The target is an HMA (heavy-metal-associated) domain-containing protein from Flavobacterium. The site is mostly loop, including the N-terminus, with a little helix and strand alongside.

Target sequence: MRTTIKRQIPVLQMGCASCANKIASKVQVLNGIVSAEVNYASAMLSLEFFPKIITLSEVQKAVQDAGYDLFIEEGANENKTLSSIQEEN

Starting 93-residue minibinder: SEFAEDAERMLERAAEEMTPENAEEGLEKAMKAVRALVKKYGGKEISEKEEDEFLALLTAMHKKLKKKGFSQKTASKIIVALAKAFDEALEAS

Backbone model:
């Protein structure tokens, strides 16, 4: 039984390469984060975490407090409805 | 449950023994205690609810470590290491 999950999450408002390290450092110190790496070129946060200890909403809050944002789909699931895809980029 | 009570006592003792000065040694000792806890109950007798309770106890331990002067970074690393030791011990059982 797995107690961690891995996610790739788009980072919003990241305007520089040094921002990637700042975001990764801010997420890495949160309780329940196994690993957090931000790739500036892809604008992706690679995250492994314990969902029973920390939620994606809490990770998002920490990133928002640092001045950035994460694109997290509602419910963090892939059972999309047509309404949920109306916000495509 | 008996597992949850043992886990709580073990984690409280580990948190009491750990200091920022001995964090590496204290963590290794705590990880060994987590493995011993899982072995005592045979892994297969540890329910999903009891797994959830153990992970919740780790969140309480995180708060205790911060009160003892551990940085948030160090406390979080300790908790993650203990959670991984627990998960790995369950997989091995």
């Amino acid at each position: 039984m797995r107690t961690t999950i891995k996610r790739q999450i788009p980072v919003l408002q990241m305007g520089c390469a040094s921002c990637a390290n700042k975001i990764a450092s801010k997420v890495q110190v949160l309780n329940g984060i196994v690993s957090a790496e931000v790739n500036y070129a892809s604008a992706m946060l690679s995250l492994e975490f314990f969902p029973k200890i920390i939620t994606l909403s809490e990770v998002q809050k920490a990133v928002q407090d640092a001045g950035y944002d994460l694109f997290i789909e509602e419910g963090a699931n892939e059972n999309k409805t047509l309404s949920s895809i109306q916000e495509e980029n | 449950s008996e597992f949850a009570e043992d886990a709580e006592r073990m984690l409280e003792r580990a948190a009491e023994e750990m200091t920022p000065e001995n964090a590496e040694e204290g963590l290794e000792k705590a990880m060994k205690a987590v493995r011993a806890l899982v072995k005592k109950y045979g892994g297969k007798e540890i329910s999903e609810k009891e797994e959830d309770e153990f992970l919740a106890l780790l969140t309480a331990m995180h708060k205790k470590l911060k009160k003892k002067g551990f940085s948030q970074k160090t406390a979080s690393k300790i908790i993650v290491a203990l959670a991984k030791a627990f998960d790995e011990a369950l997989e091995a059982s």

The binder initially rests helix 3 against target T3, N31, K52 and I53, while helix 4 runs past target V29, G32, V34 and F50. Every structure and binding outcome here is a computed prediction, not a measurement.

## Design 1: A83S

Binder A83, in helix 4, lies against target F50. Scoring A83S suggests poorer binding, so the starting design remains the incumbent, the best so far. The variant cannot be placed reliably; a polar hydroxyl probably suits the aromatic ring less than a methyl does.

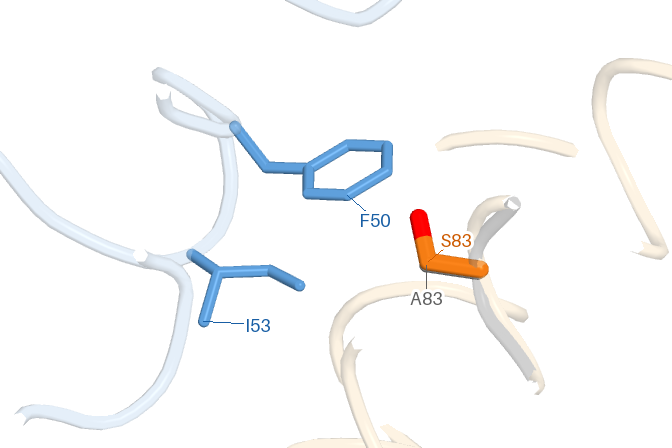
A83S overlaid on the earlier pose, with the old side chain gray, the new one orange, and target F50 and I53 blue. These views use one predicted model apiece and draw its polar contacts as dashes; the text goes by what most predictions agree on, which may be fewer bonds.

## Design 2: E48R/S76E/A83E/E91K

Binder S76 hydrogen-bonds to the backbone of target V29 and N31, and A83 meets target F50. E48 and E91 graze target M1 and R2, respectively. Set against the incumbent, this variant has far inferior predicted binding. No dependable pose emerges. Burying glutamates at 76 and 83 could be costly, though neither substitution is isolated.

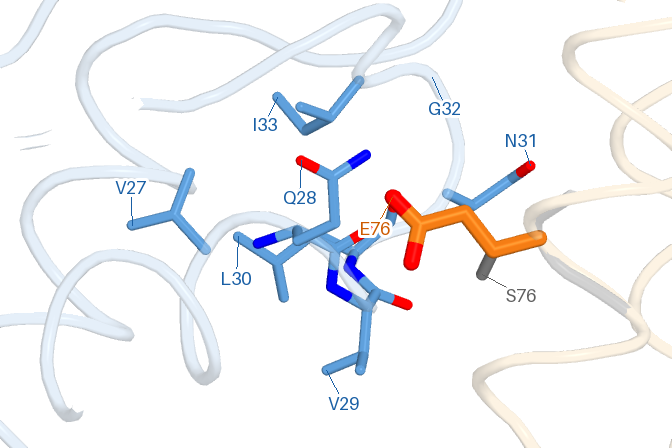
S76E overlaid on the earlier pose, beside target V27 through I33.

## Design 3: L55A

Binder L55, in helix 3, contacts target T3, K52 and I53. Modelled in the complex, L55A seems a much stronger binder and becomes the incumbent. A55 touches target M1 and K52. Binder E51 gains a salt bridge to target R2 and packing against K52, and binder F54 reaches target M1, although hydrogen bonds from S76 to target N31 and D87 to target T3 disappear. Removing bulk plausibly lets helix 3 settle toward the target's N-terminus.

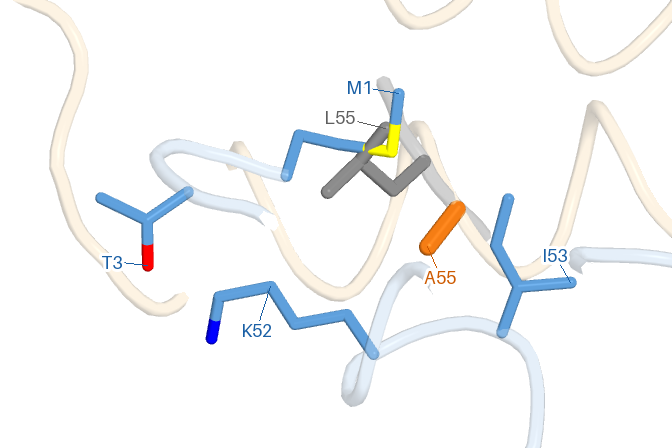
L55A with target M1, T3, K52 and I53.

## Design 4: K44Q/K73L

Binder K44 is a loop residue without lasting target contact, while K73, in helix 4, touches target V29. Scoring the pair suggests better binding, and both are kept. L73 covers target Q28 as well as V29, and Q44 stays unengaged. Leucine's nonpolar fit against valine is the likelier cause, though it is not tested alone.

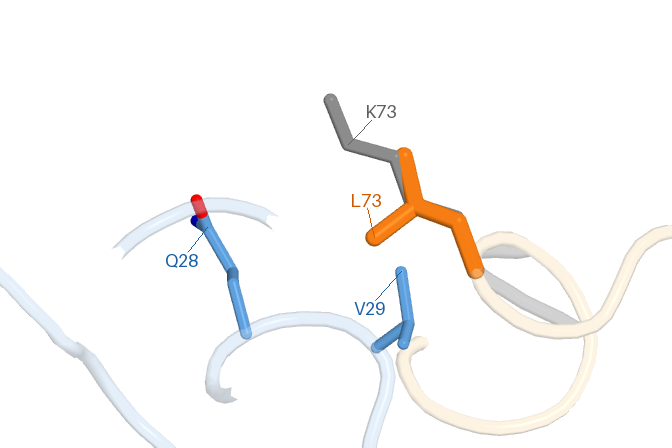
K73L with target Q28 and V29.

## Design 5: A85T

Binder A85 belongs to helix 4 but has no steady partner on the target. Compared with the incumbent, A85T is indistinguishable in predicted binding and is not kept. Threonine also stays off the interface, which probably explains the tolerance.

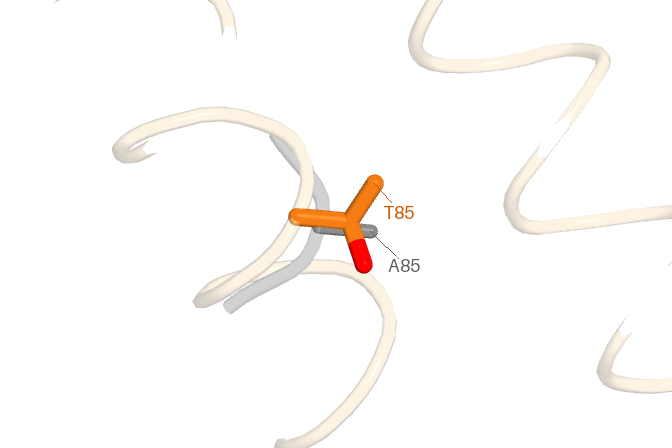
A85T, with no target residue close enough to draw.

## Design 6: E25K/H62S/Q72P/S76N

Binder H62, in helix 3, rests on target N31. In helix 4, Q72 touches target V29 and S76 hydrogen-bonds to that valine's backbone. E25, in helix 2, is off the interface. The modelled variant appears to bind more strongly, and all four substitutions carry forward.

N76 hydrogen-bonds to the backbone of target Q28, L30, G32 and I33 and nestles against L30 and N31. Binder S62 hydrogen-bonds to target N31, while binder T59 loses its bond there. P72 still meets target V29, and K25 remains unengaged. Asparagine's amide both donates and accepts hydrogen bonds, so it plausibly suits this exposed backbone, though the gain belongs to the group.

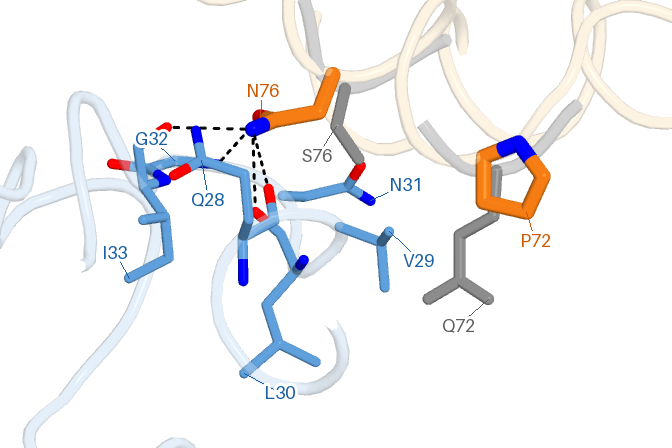
S76N and Q72P with target Q28 through I33.

## Design 7: M10L/M31K

Binder M10 and M31, in helices 1 and 2, make no sustained target contact. Scoring suggests unchanged binding, and the incumbent stays. Neither replacement engages the target, so the interface is presumably undisturbed.

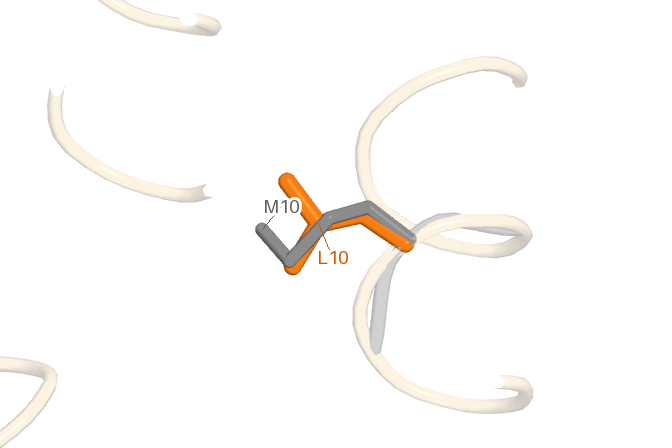
M10L, with no target residue near enough to show.

## Design 8: N76R

Binder N76 holds the target backbone at Q28, L30, G32 and I33. Against the incumbent, N76R has far inferior predicted binding and is dropped. The complex has no trustworthy arrangement. This single substitution shows that the position matters: arginine is probably too long, and its side chain cannot accept hydrogen bonds as an amide does.

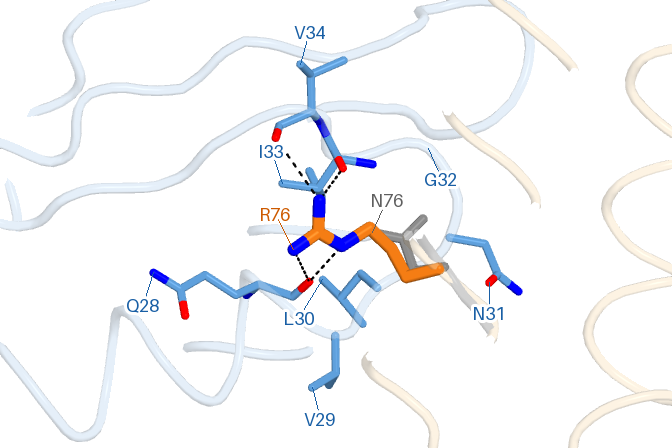
N76R with target Q28 through V34.

## Design 9: D52N/A55F/L58F/A83I

Binder D52 forms a salt bridge with target K52. A55, L58 and A83 all touch target M1, with A55 also on target K52 and A83 on target F50. In the model, the variant seems a weaker binder and is set aside.

N52 loses the salt bridge, F55 meets target K52 and I53, F58 grazes target I53, and I83 stays on target F50. Binder D87 gains target T3, but E51 loses target M1 and R2. Added bulk may reverse the shift that followed L55A.

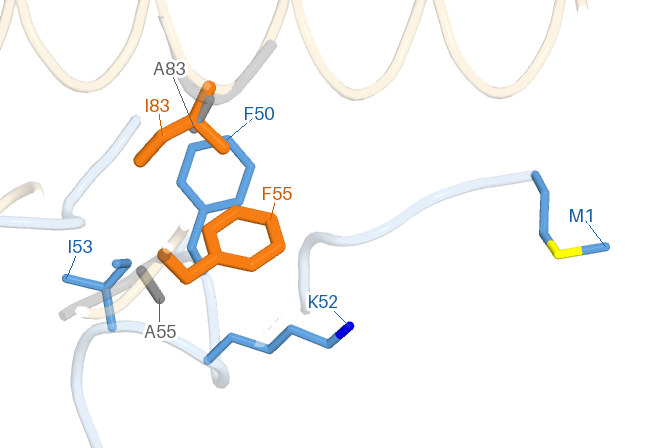
A55F and A83I with target M1, F50, K52 and I53.

## Design 10: E51M/N76K/K84R/D87E

Binder E51 bonds to target R2 and the M1 backbone and touches target K52, while N76 holds its backbone network. K84 lies on target F50, and D87 on target M1 and R2. Scoring suggests much poorer binding, so the incumbent stands.

M51 retains only target K52, and K76 keeps backbone bonds only to target Q28 and I33. R84 adds a salt bridge to target E48, and E87 meets target M1, T3 and F50. The polar contacts lost at 51 and 76 probably outweigh these additions.

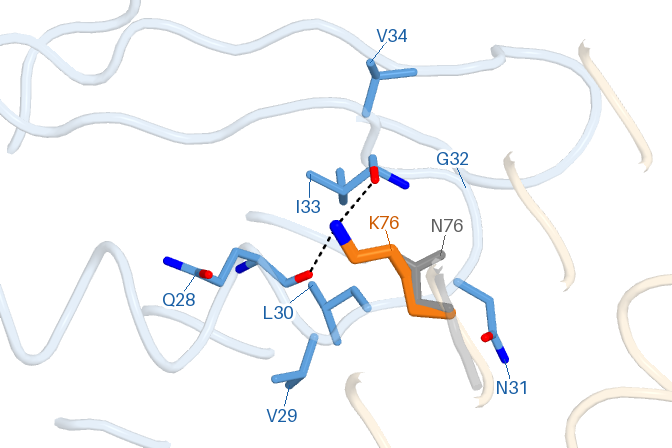
N76K with target Q28 through V34.

## Design 11: E48P/E51D/L58M/P72L

Binder E48 and E51 form salt bridges with target K52 and R2, respectively. L58 touches target M1, and P72 target V29. Predicted binding is inferior to the incumbent's, and nothing is kept. Both bridges vanish, although D51 still bonds to the target M1 backbone. M58 moves to target I53, and L72 stays on target V29. Proline's lack of charge and aspartate's shorter reach may explain the decline.

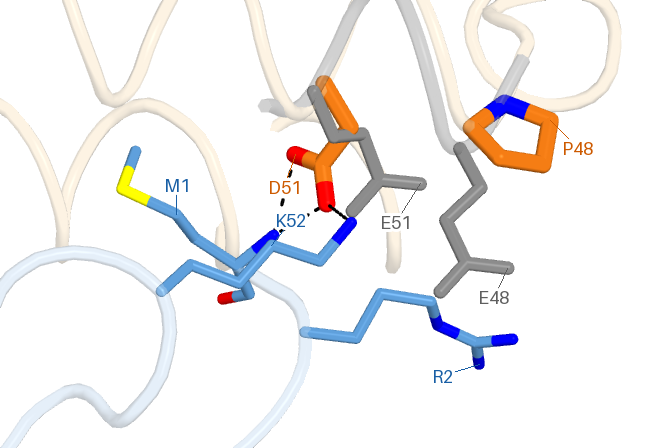
E51D and E48P with target M1, R2 and K52.

## Design 12: F86P

Binder F86, in helix 4, leans on target M1. Modelled with the target, F86P appears a much weaker binder and is discarded. P86 still touches target M1, but binder L58 and D87 lose it, while E51 and D52 gain some packing. Proline lacks a backbone NH and probably distorts the helix; losing the aromatic ring may also hurt.

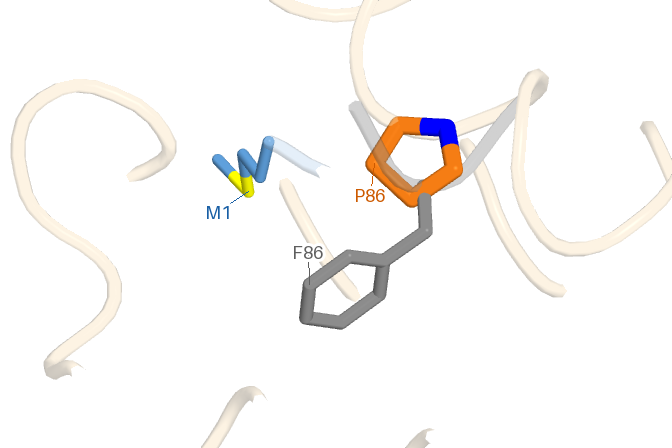
F86P with target M1.

## Design 13: K84H

Binder K84, in helix 4, lies along target F50. Scoring K84H suggests unchanged binding, so lysine stays. Histidine meets the same ring, implying that a positive charge is unnecessary here.

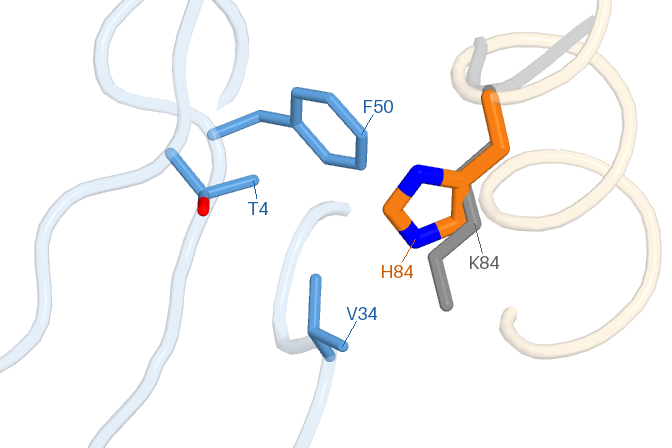
K84H with target T4, V34 and F50.

## Design 14: E2M/S47T/K84H/L90I

Binder E2, in helix 1, and S47, in a loop, lack stable target contacts. K84 meets target F50, and L90, in helix 4, only brushes target R2. Predicted binding is superior to the incumbent's, and this variant replaces it.

I90 now sits against target R2 and H84 keeps target F50, while binder M2 and T47 stay unengaged. Binder F54, A55 and L58 lose target M1. Since K84H alone is neutral, I90 is a plausible contributor, but the contacts do not settle the cause.

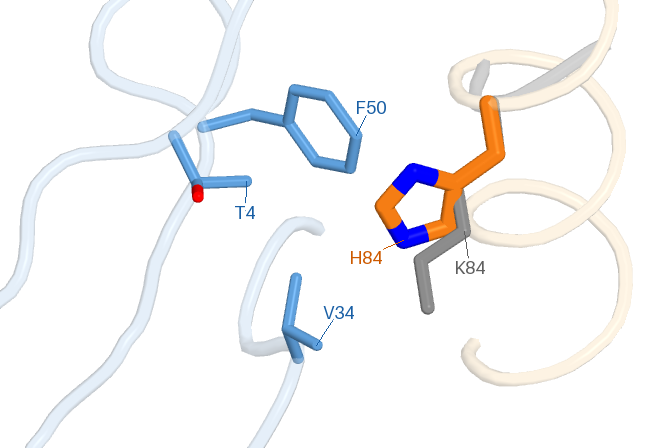
K84H beside target T4, V34 and F50.

## Design 15: L58R/K66F/I79L/I90M

In binder helix 3, L58 grazes target I53 and K66 grazes target N31. In helix 4, I79 rests on target N31 and I90 on target R2. Scoring suggests far poorer binding, and the incumbent holds. No reliable pose is found, leaving the cause uncertain; arginine near target K52 or the loss of the isoleucines' branched shape could contribute.

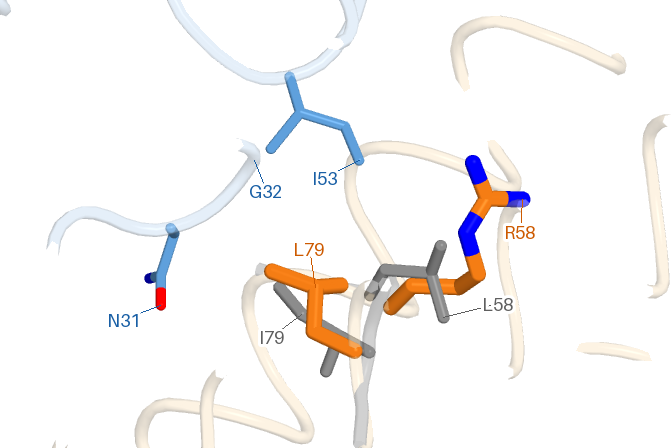
I79L and L58R overlaid on the earlier pose, with target N31, G32 and I53.

## Design 16: A55H/K66E/A83T/D87E

Binder A55, A83 and D87 touch target K52, F50 and R2, respectively, and K66 skims target N31. Beside the incumbent, the variant has far inferior predicted binding and is rejected.

H55 adds target I53, T83 keeps target F50, E87 shifts to target T3 and F50, and E66 is unengaged. Binder E51, I79 and V80 lose their packing against target K52, N31 and G32, respectively. Larger side chains may be wedging the surfaces apart.

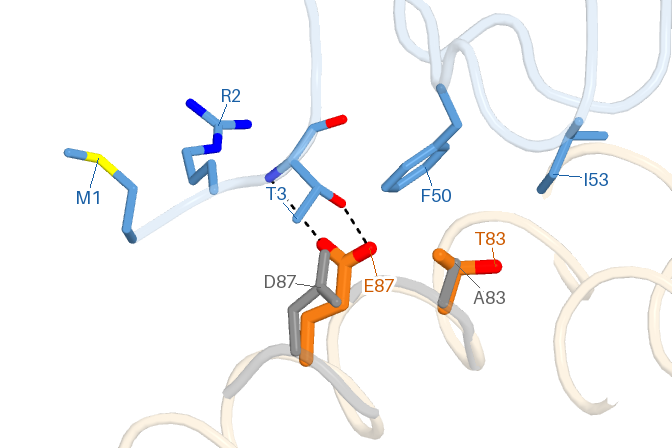
D87E and A83T with target M1, R2, T3, F50 and I53.

## Design 17: P72L

Binder P72, in helix 4, now only brushes target V29. The modelled P72L variant seems no different as a binder, so proline stays. Leucine makes fuller contact with that valine, apparently too peripheral a gain to matter.

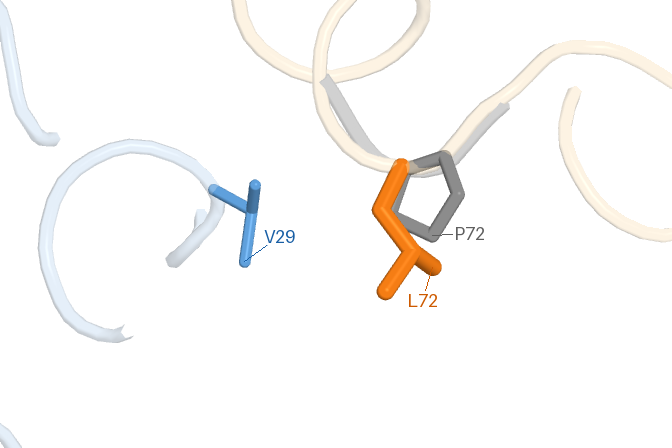
P72L with target V29.

## What the target wants

Design 14 is the best overall, with far better predicted binding than the start and a confidently modelled interface. It accumulates L55A, K44Q/K73L, E25K/H62S/Q72P/S76N and E2M/S47T/K84H/L90I.

Final sequence: SMFAEDAERMLERAAEEMTPENAEKGLEKAMKAVRALVKKYGGQEITEKEEDEFAALLTAMSKKLKKKGFSPLTANKIIVALAHAFDEAIEAS

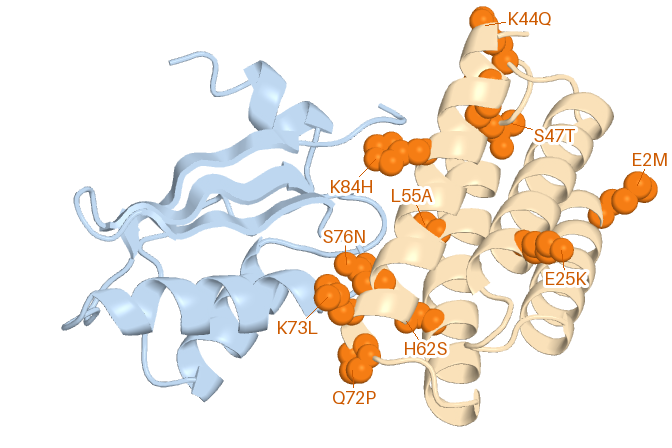
The final complex, with the target pale blue, the binder pale orange, and side chains that differ from the start as orange spheres.

The predictions most clearly favor asparagine at binder 76, bonding to the target backbone between Q28 and I33, and small alanines at 55 and 83, facing target K52 and F50. Less directly, they favor acidic residues at binder 48 and 52 for target K52, glutamate at 51 for target R2, and serine at 62 for target N31. Nonpolar side chains complete the modelled interface: L73 on target Q28 and V29, I79 on target N31, V80 on target G32, V34 and F50, and I90 joining the short, acidic D87 on target R2. Binder 84 accepts lysine or histidine, and 72 proline or leucine.

The predictions disfavor long charged side chains at binder 76, serine at 83 and proline at 86. On the evidence of combined substitutions only, they also argue against enlarging either key alanine, lengthening D87, or giving up the salt bridges of helix 3.